Student: The target is the C-lysozyme inhibitor from Alcaligenaceae.

Target sequence: MNKAFQISILALSTLLTAPATAAEIDGKNITEAAGADNALAAEFQRIMKPITPDAPWVESFGVTTTPEIEAVGGKVYDVYRGCKPNDCPTEVYVLLYDRENNKFVSGAFIRSQFKDLTLTESAITWLGDTNTVRAGAIGKHLY

Starting minibinder: MKKKYSKEQRKKALEETLEENGIKFPVYDGDTGEPLDADSELYFEAAFGFVLKGNEEIKEDFLKKLQ

A model of the two together, with the target as the first chain:
């Protein structure tokens, strides 16, 4: 296959034309992504600003998972989730990251109360520029 | 999203479901800190995504009230 070398070069060239920050965050949880991408880290602090005074654990991202990819309204987002260390069921965030524009566009912070393992209150704060389409996508990633 | 139901129908079904299950469900705008109106679309998206999808029994009760 005489084209295998040239195909690899062309594929490498197209990979190198992708934004460097996008390539640096692929497959990383939000803690790792923020370490690799200062713009992502700054955007996280910005969108979580309403939450931080009452839930300072978010500044260290909490317990996180590998992000999922969500297509919403013709646009693709990384979906980052994190929860309160040692108390994960009670405080959770879900955020949509637009890697093309380096912005956390929308999110939610959920604070829940339980009595005898039964949900008695759930307080939701919508974050950033959240419309109904993105809100629906955020809701899919609670469970 | 299919809009088979009026805002009044969804609000009534949701309020009855939350009351029957003893659940308080405040929803806020993060930029203003103000509570959202119970018949706003973002309130319904929060309720559907965070409360109802997380508990199938409560979700079934809600859906039955929409009939």
């Amino acid at each position: 296959m005489n084209k295998a070398f040239q195909i690899s070069i062309l594929a490498l060239s197209t990979l190198l034309t992708a934004p460097a920050t996008a390539a640096e965050i692929d497959g990383k949880n939000i803690t790792e992504a923020a370490g690799a991408d200062n713009a992502l880290a700054a955007e996280f602090q910005r969108i979580m600003k309403p939450i931080t005074p009452d839930a300072p654990w978010v500044e260290s991202f909490g317990v996180t998972t590998t992000p999922e990819i969500e297509a919403v309204g013709g646009k693709v987002y990384d979906v980052y989730r994190g929860c309160k260390p040692n108390d994960c069921p009670t405080e959770v965030y879900v955020l949509l990251y637009d890697r093309e524009n380096n912005k956390f566009v929308s999110g939610a912070f959920i604070r829940s109360q339980f009595k005898d393992l039964t949900l008695t209150e759930s307080a939701i704060t919508w974050l950033g520029d959240t419309n109904t389409v993105r809100a629906g996508a955020i809701g899919k990633h609670l469970y | 999203m299919k809009k088979k139901y009026s805002k009044e129908q969804r609000k009534k079904a949701l309020e009855e479901t939350l009351e029957e299950n003893g659940i308080k469900f405040p929803v806020y705008d993060g930029d203003t800190g103000e509570p959202l109106d119970a018949d706003s679309e973002l309130y319904f998206e929060a309720a559907f995504g965070f409360v109802l999808k997380g508990n199938e029994e409560i979700k079934e009760d809600f859906l039955k009230k929409l009939q």

Tutor: None of these binders has been made or tested, so all structures and outcomes are computed rather than measured.

Student: Would Gly49→Ala strengthen the binder's predicted grip on the target?

Tutor: Yes, and this design becomes the running best. Gly49, in the binder's second helix, only grazes the target's Gly139, Leu142 and Tyr143, whereas alanine packs against Gly139. Its methyl group probably fills space left by that target glycine, and alanine also favors a helix. Nearby, the binder's Phe50 exchanges some contacts for one with the target's Leu119.

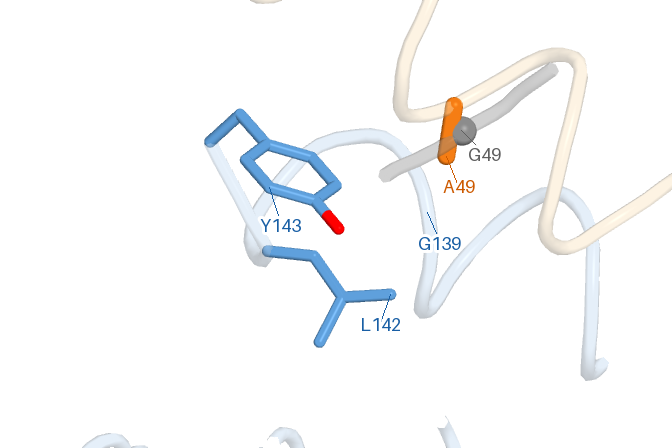
Gly49→Ala beside the target's Gly139, Leu142 and Tyr143, with the old residue gray, the new one orange and target residues blue. Only one of the repeated predictions is pictured each time, with dashes for its possible hydrogen bonds; the text follows the consensus of the predictions, so the two can differ.

Student: If Phe25→Leu + Phe50→Leu were the only difference from the running best, would predicted binding remain the same?

Tutor: No, it would increase, so both edits carry forward. In a binder loop, Leu25 keeps phenylalanine's contact with the target's Ile124 but loses Ser122. Helical Leu50 meets the target's Leu119 and Tyr143 as before, and the binder's Lys53 now reaches Tyr143. Smaller hydrophobic groups may settle more easily here, though neither edit can be credited alone.

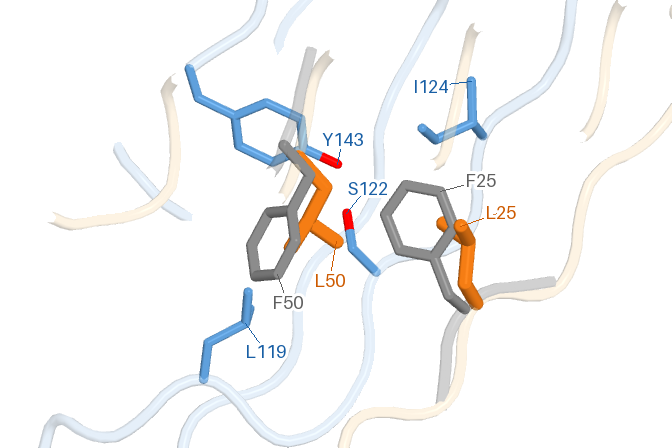
Phe25→Leu + Phe50→Leu with the target's Leu119, Ser122, Ile124 and Tyr143.

Student: Classify the predicted effect of Ile23→Phe + Asp29→Glu on binding as increased, decreased or unchanged.

Tutor: Essentially unchanged, so neither is kept. Loop residue Ile23 hardly reaches the target, while phenylalanine lies along its strand from Leu119 to Ser122. However, the binder's Leu50 loses Leu119, perhaps offsetting that gain. Strand position 29 only brushes the target with either acidic side chain.

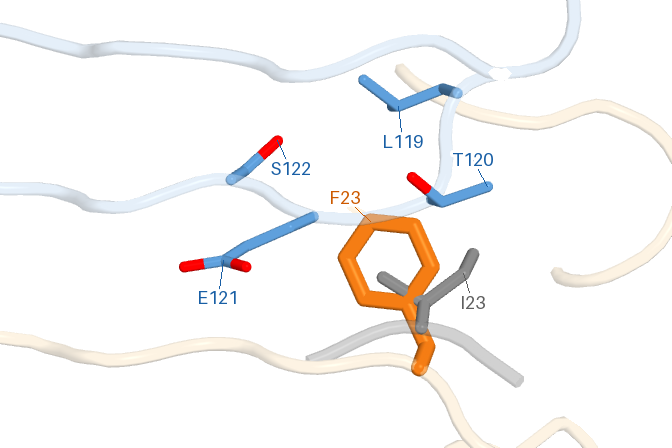
Ile23→Phe beside the target's Leu119, Thr120, Glu121 and Ser122.

Student: Would Tyr28→Pro + Asp31→Asn + Glu45→Gln tighten the modelled grip?

Tutor: No, it weakens greatly, with no reliable pose, and the design is dropped. In the running best, Tyr28 pairs its backbone with the target's Ile124 and Trp126 and rests on Thr125. Proline lacks the amide hydrogen that such strand pairing uses, making it a likely culprit. But Glu45 also packs on the target's Thr132 and Ala135, and Asp31 skims Gly128, so the cause isn't isolated.

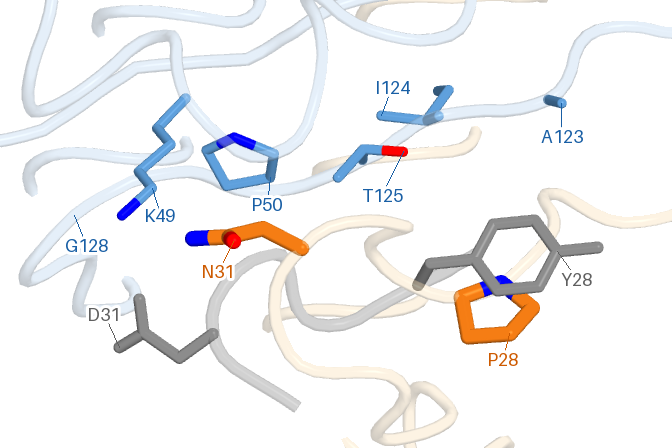
Tyr28→Pro + Asp31→Asn laid onto the earlier pose, near the target's Ile124, Thr125 and Gly128.

Student: With Glu45→Gly + Ala46→Tyr, would predicted binding stay the same?

Tutor: No, it would fall sharply, and the running best stands. Gly45 gives up the target's Thr132 and Ala135 and may loosen the binder's helix. Ala46 sits against the target's Ile124 and Trp126; tyrosine leaves Trp126, reaches Ile110 and Leu142, and hydrogen-bonds to Ser122 and Tyr143. Meanwhile the binder's Leu25 loses Ile124, suggesting that the ring crowds its neighbors despite the new contacts.

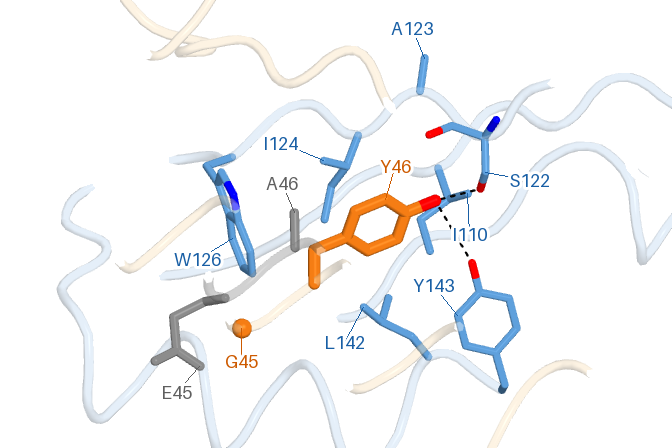
Glu45→Gly + Ala46→Tyr with target residues including Ser122, Ile124, Trp126 and Tyr143.

Student: How would you classify the predicted effect of Lys24→Tyr + Leu42→Val + Gly54→Val?

Tutor: Decreased, so these are discarded. Tyr24 retains lysine's backbone bonds to the target's Thr120 and Ser122, and Val54 adds packing on Leu119 and Tyr143. Val42 still holds the target's Trp126 but moves from Thr132 to Thr130 and Asn131, while the binder's Glu41 also loses Thr132. That loss may matter, as may placing valine, a poorer helix former than leucine, at position 42.

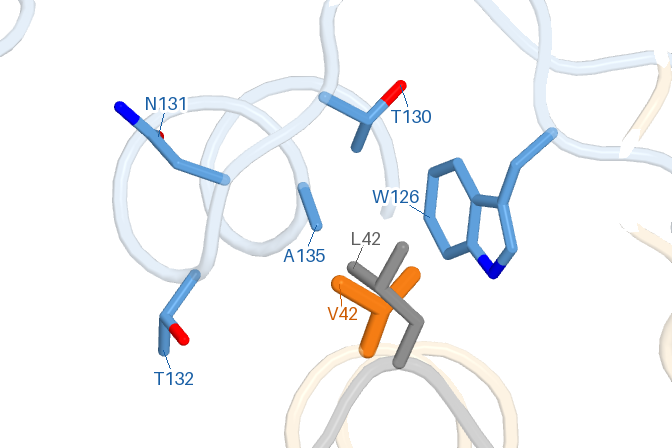
Leu42→Val near the target's Trp126, Thr130, Asn131 and Thr132.

Student: Would Gly30→Val strengthen binding in the model?

Tutor: No, it weakens it greatly, and glycine stays. Gly30, just past the binder's strand, makes a backbone hydrogen bond with the target's Trp126. Valine preserves it and adds packing on the target's Pro50, Thr125 and Leu127, but the pose shifts. This loop probably needs glycine's small size or its freedom to adopt unusual backbone angles.

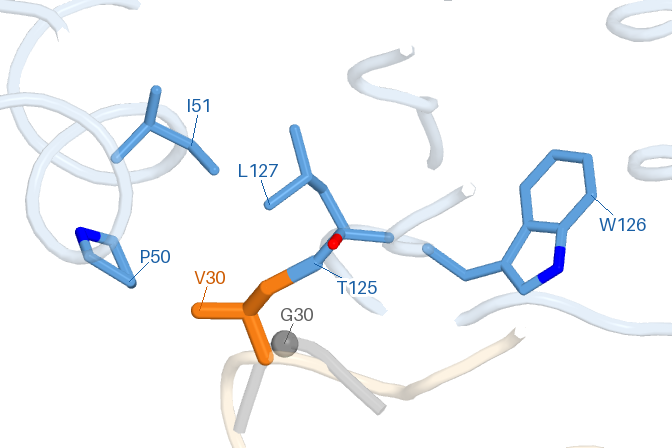
Gly30→Val among the target's Pro50, Thr125, Trp126 and Leu127.

Student: If Ile23→Gln + Phe48→Tyr + Lys53→Tyr were the only difference, would computed binding remain the same?

Tutor: No, it would increase, giving a new running best. Where isoleucine made only glancing contact, Gln23 packs on the target's Leu119 and Thr120 and hydrogen-bonds to the Leu119 backbone, a natural partner for an amide. Tyr53 keeps lysine's contacts with the target's Lys140 and Tyr143, adds Gly139, and removes a positive charge beside Lys140. Position 48 has no lasting target contact either way. Each edit's share is unclear.

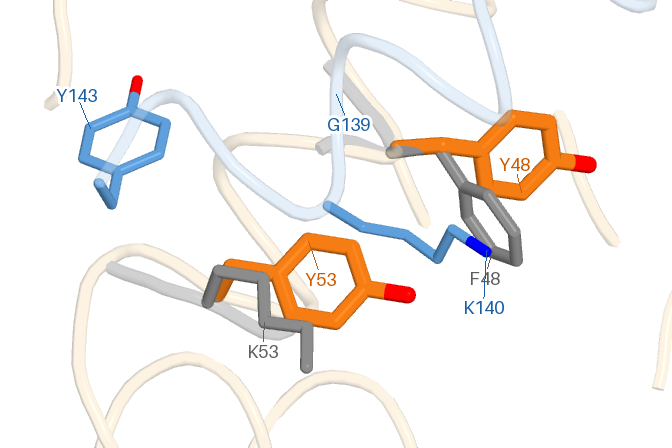
Phe48→Tyr + Lys53→Tyr with the target's Gly139, Lys140 and Tyr143.

Student: Is predicted binding increased, decreased or unchanged by Ala46→Leu + Leu50→Phe?

Tutor: Decreased, so the running best holds. Leu46 trades the target's Ile124 for Thr132, while Phe50 leaves Tyr143 for Ile124, Trp126, Gly139 and Leu142. The pose shifts, and the binder's Leu42 loses its backbone bond to Trp126. Enlarging both residues on this helix face seems to overfill the space between the partners.

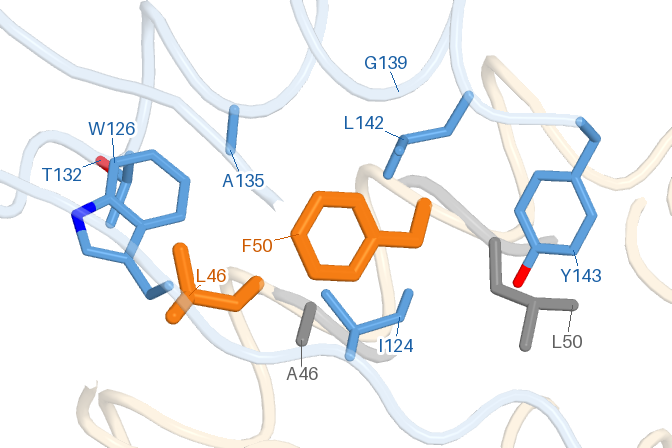
Ala46→Leu + Leu50→Phe, with the old binder laid onto the new pose, near the target's Ile124, Trp126, Gly139 and Leu142.

Student: Would Leu25→Gln improve the predicted grip?

Tutor: No, it weakens it, and leucine remains. Leu25 packs on the target's Ser122 and Ile124. Glutamine hydrogen-bonds to Ser122 but abandons Ile124, and the binder's neighboring Gln23 and Pro26 also lose packing. A polar bond apparently cannot replace hydrophobic cover over Ile124.

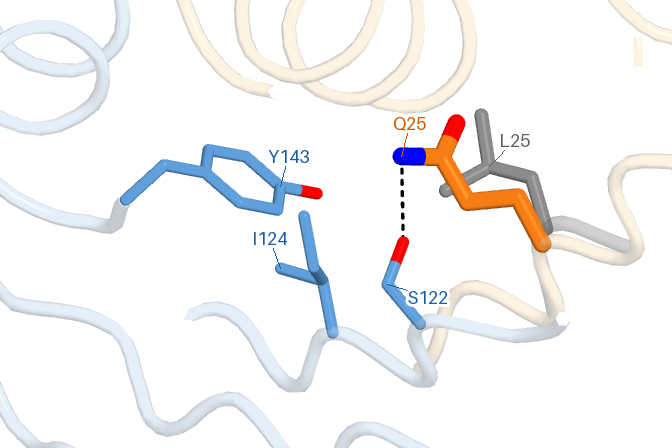
Leu25→Gln beside the target's Ser122, Ile124 and Tyr143.

Student: Would modelled binding remain the same with Gln23→Ile + Asp31→Asn + Glu41→Asp?

Tutor: Yes, roughly, and the running best is retained. Ile23 still touches the target's Leu119 but forfeits the hydrogen bond, while Asn31 gains one to the backbone of the target's Gly128. Asp41, like glutamate, rests on the target's Thr132. The gains and losses may cancel, but Gln23 does not look indispensable.

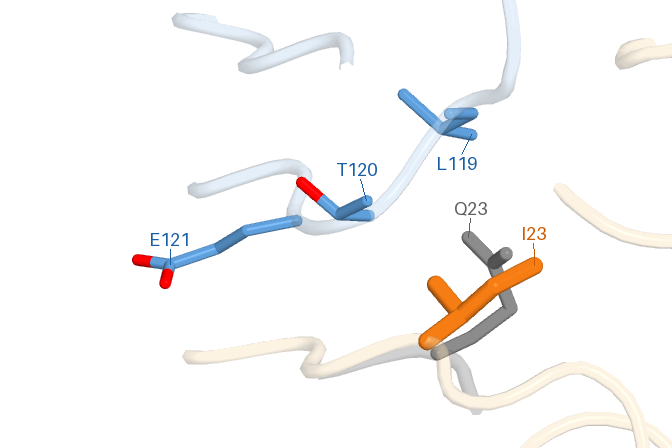
Gln23→Ile beside the target's Leu119, Thr120 and Glu121.

Student: Classify the expected effect of Glu41→Ile + Ala46→Lys on binding.

Tutor: Greatly decreased, with no dependable pose, so both are rejected. Lysine puts a long, charged chain where alanine meets the target's hydrophobic Ile124 and Trp126, which is probably costly. Replacing the acidic residue against the target's Thr132 could also contribute.

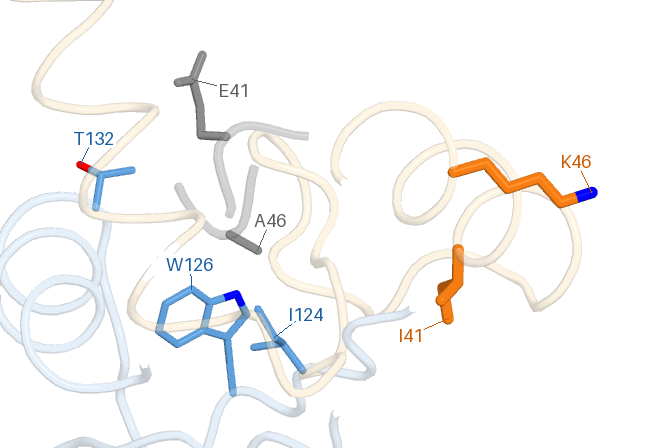
Glu41→Ile + Ala46→Lys laid onto the earlier pose, near the target's Ile124, Trp126 and Thr132.

Student: Would Tyr53→Asn strengthen the predicted hold?

Tutor: No, binding stays roughly where it was, and tyrosine is kept. The shorter asparagine still meets the target's Tyr143 but no longer reaches Gly139 or Lys140. Those extra contacts seem to add little, so the earlier gain is unlikely to rest on the aromatic ring itself.

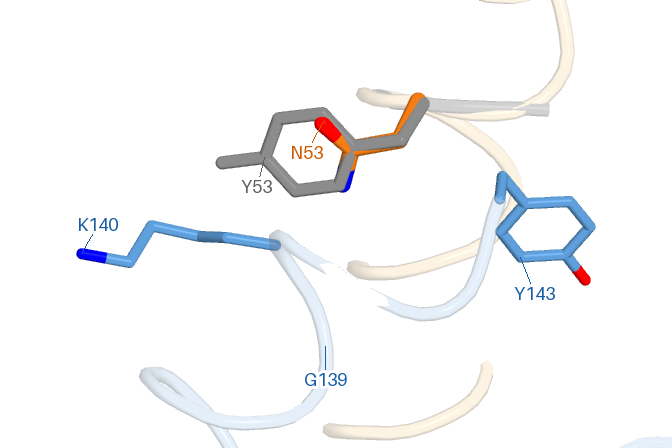
Tyr53→Asn with the target's Gly139, Lys140 and Tyr143.

Student: If Leu36→Arg + Ala49→Val were the only difference, would predicted binding remain the same?

Tutor: Yes, about the same, so neither carries forward. Loop position 36 only brushes the target's Trp126 with either residue. Val49 extends alanine's packing from the target's Gly139 to Leu142 and Tyr143, while the binder's Glu41 loses Thr132. There appears to be room for valine, but no clear reward.

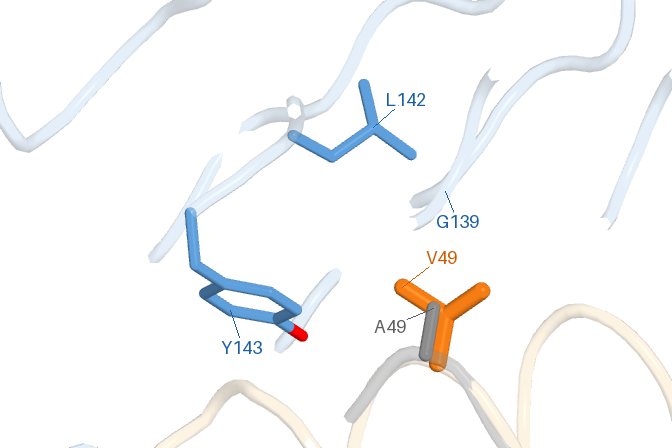
Ala49→Val against the target's Gly139, Leu142 and Tyr143.

Student: How do you classify the computed effect of Glu41→Ile + Leu42→Gly + Glu45→Gln?

Tutor: Greatly decreased, and the design is set aside. Gly42 loses leucine's packing and backbone bond with the target's Trp126. Ile41 and Gln45 make no stable target contact, releasing Thr132 and Ala135, and the pose shifts. Together these edits seem to unseat this end of the binder's helix.

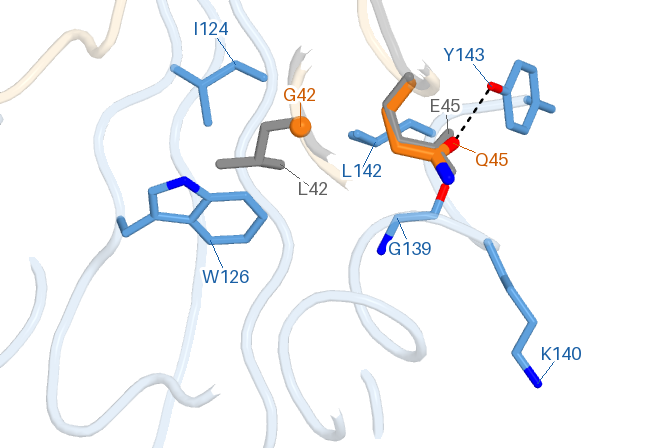
Leu42→Gly + Glu45→Gln, with the old binder laid onto the new pose, and target residues including Ile124 and Trp126.

Student: Would Asp31→Asn + Leu36→Ile + Glu41→Ala strengthen the predicted grip?

Tutor: No, it weakens greatly, and the edits are dropped. The binder adopts a different pose: Asn31 skims the target's Thr31 and Ser60 instead of Gly128, Ile36 meets Val63 instead of grazing Trp126, and Ala41 loses Thr132. Asn31 was tolerated earlier, which points toward the other edits, but the contacts don't explain the move.

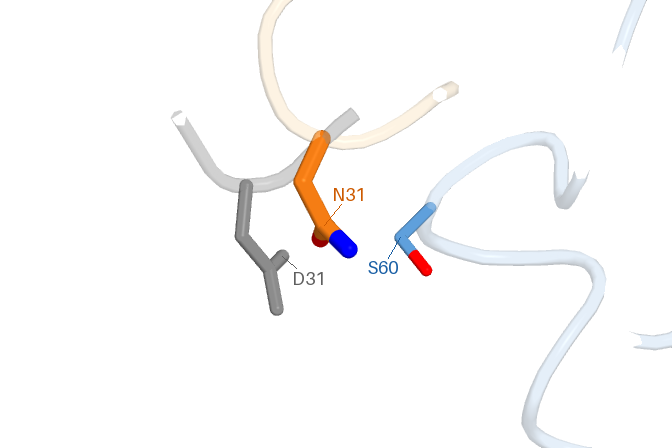
Asp31→Asn near the target's Ser60, with the old binder laid onto the new pose.

Student: Which design is best overall?

Tutor: The one carrying Ile23→Gln + Phe25→Leu + Phe48→Tyr + Gly49→Ala + Phe50→Leu + Lys53→Tyr. It is predicted to bind far better than the start, with a confidently modelled interface.

Final sequence: MKKKYSKEQRKKALEETLEENGQKLPVYDGDTGEPLDADSELYFEAAYALVLYGNEEIKEDFLKKLQ

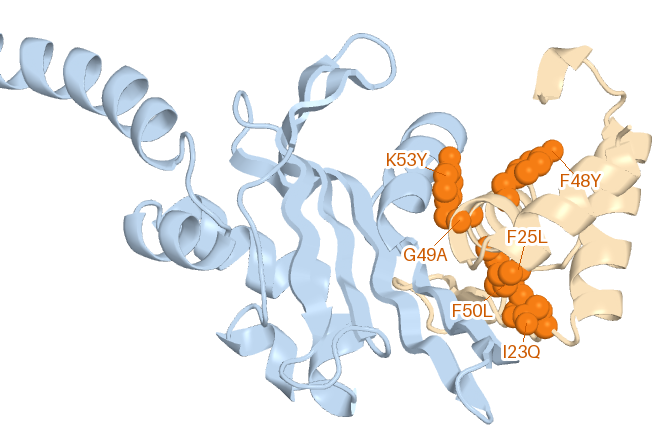
The whole final complex, with the target pale blue, the binder pale orange and side chains that differ from the start as orange spheres.

Student: What does this target want from a binder?

Tutor: The predictions favor backbone pairing along the target's strand from Thr120 to Trp126, through the binder's Lys24, Pro26, Tyr28 and Gly30. Position 30 favors glycine, and position 25 a hydrophobic side chain over the target's Ile124.

On the binder's helix, they favor Leu42 against the target's Trp126, small Ala46 over Ile124 and Trp126, a compact nonpolar residue at 49 against Gly139, and Leu50 by Tyr143. Near the target's Thr132, designs fare best with an acidic residue at 41 and glutamate at 45. The evidence at 41, 42, 45, 46 and 50 comes only from combined edits, while positions 23 and 53 look more forgiving.

The predictions argue against proline at 28, a branched side chain at 30, a polar one at 25, bulk or charge at 46, and glycine at 42 or 45. They favor a snug fit that preserves the pose over extra contacts that disturb it.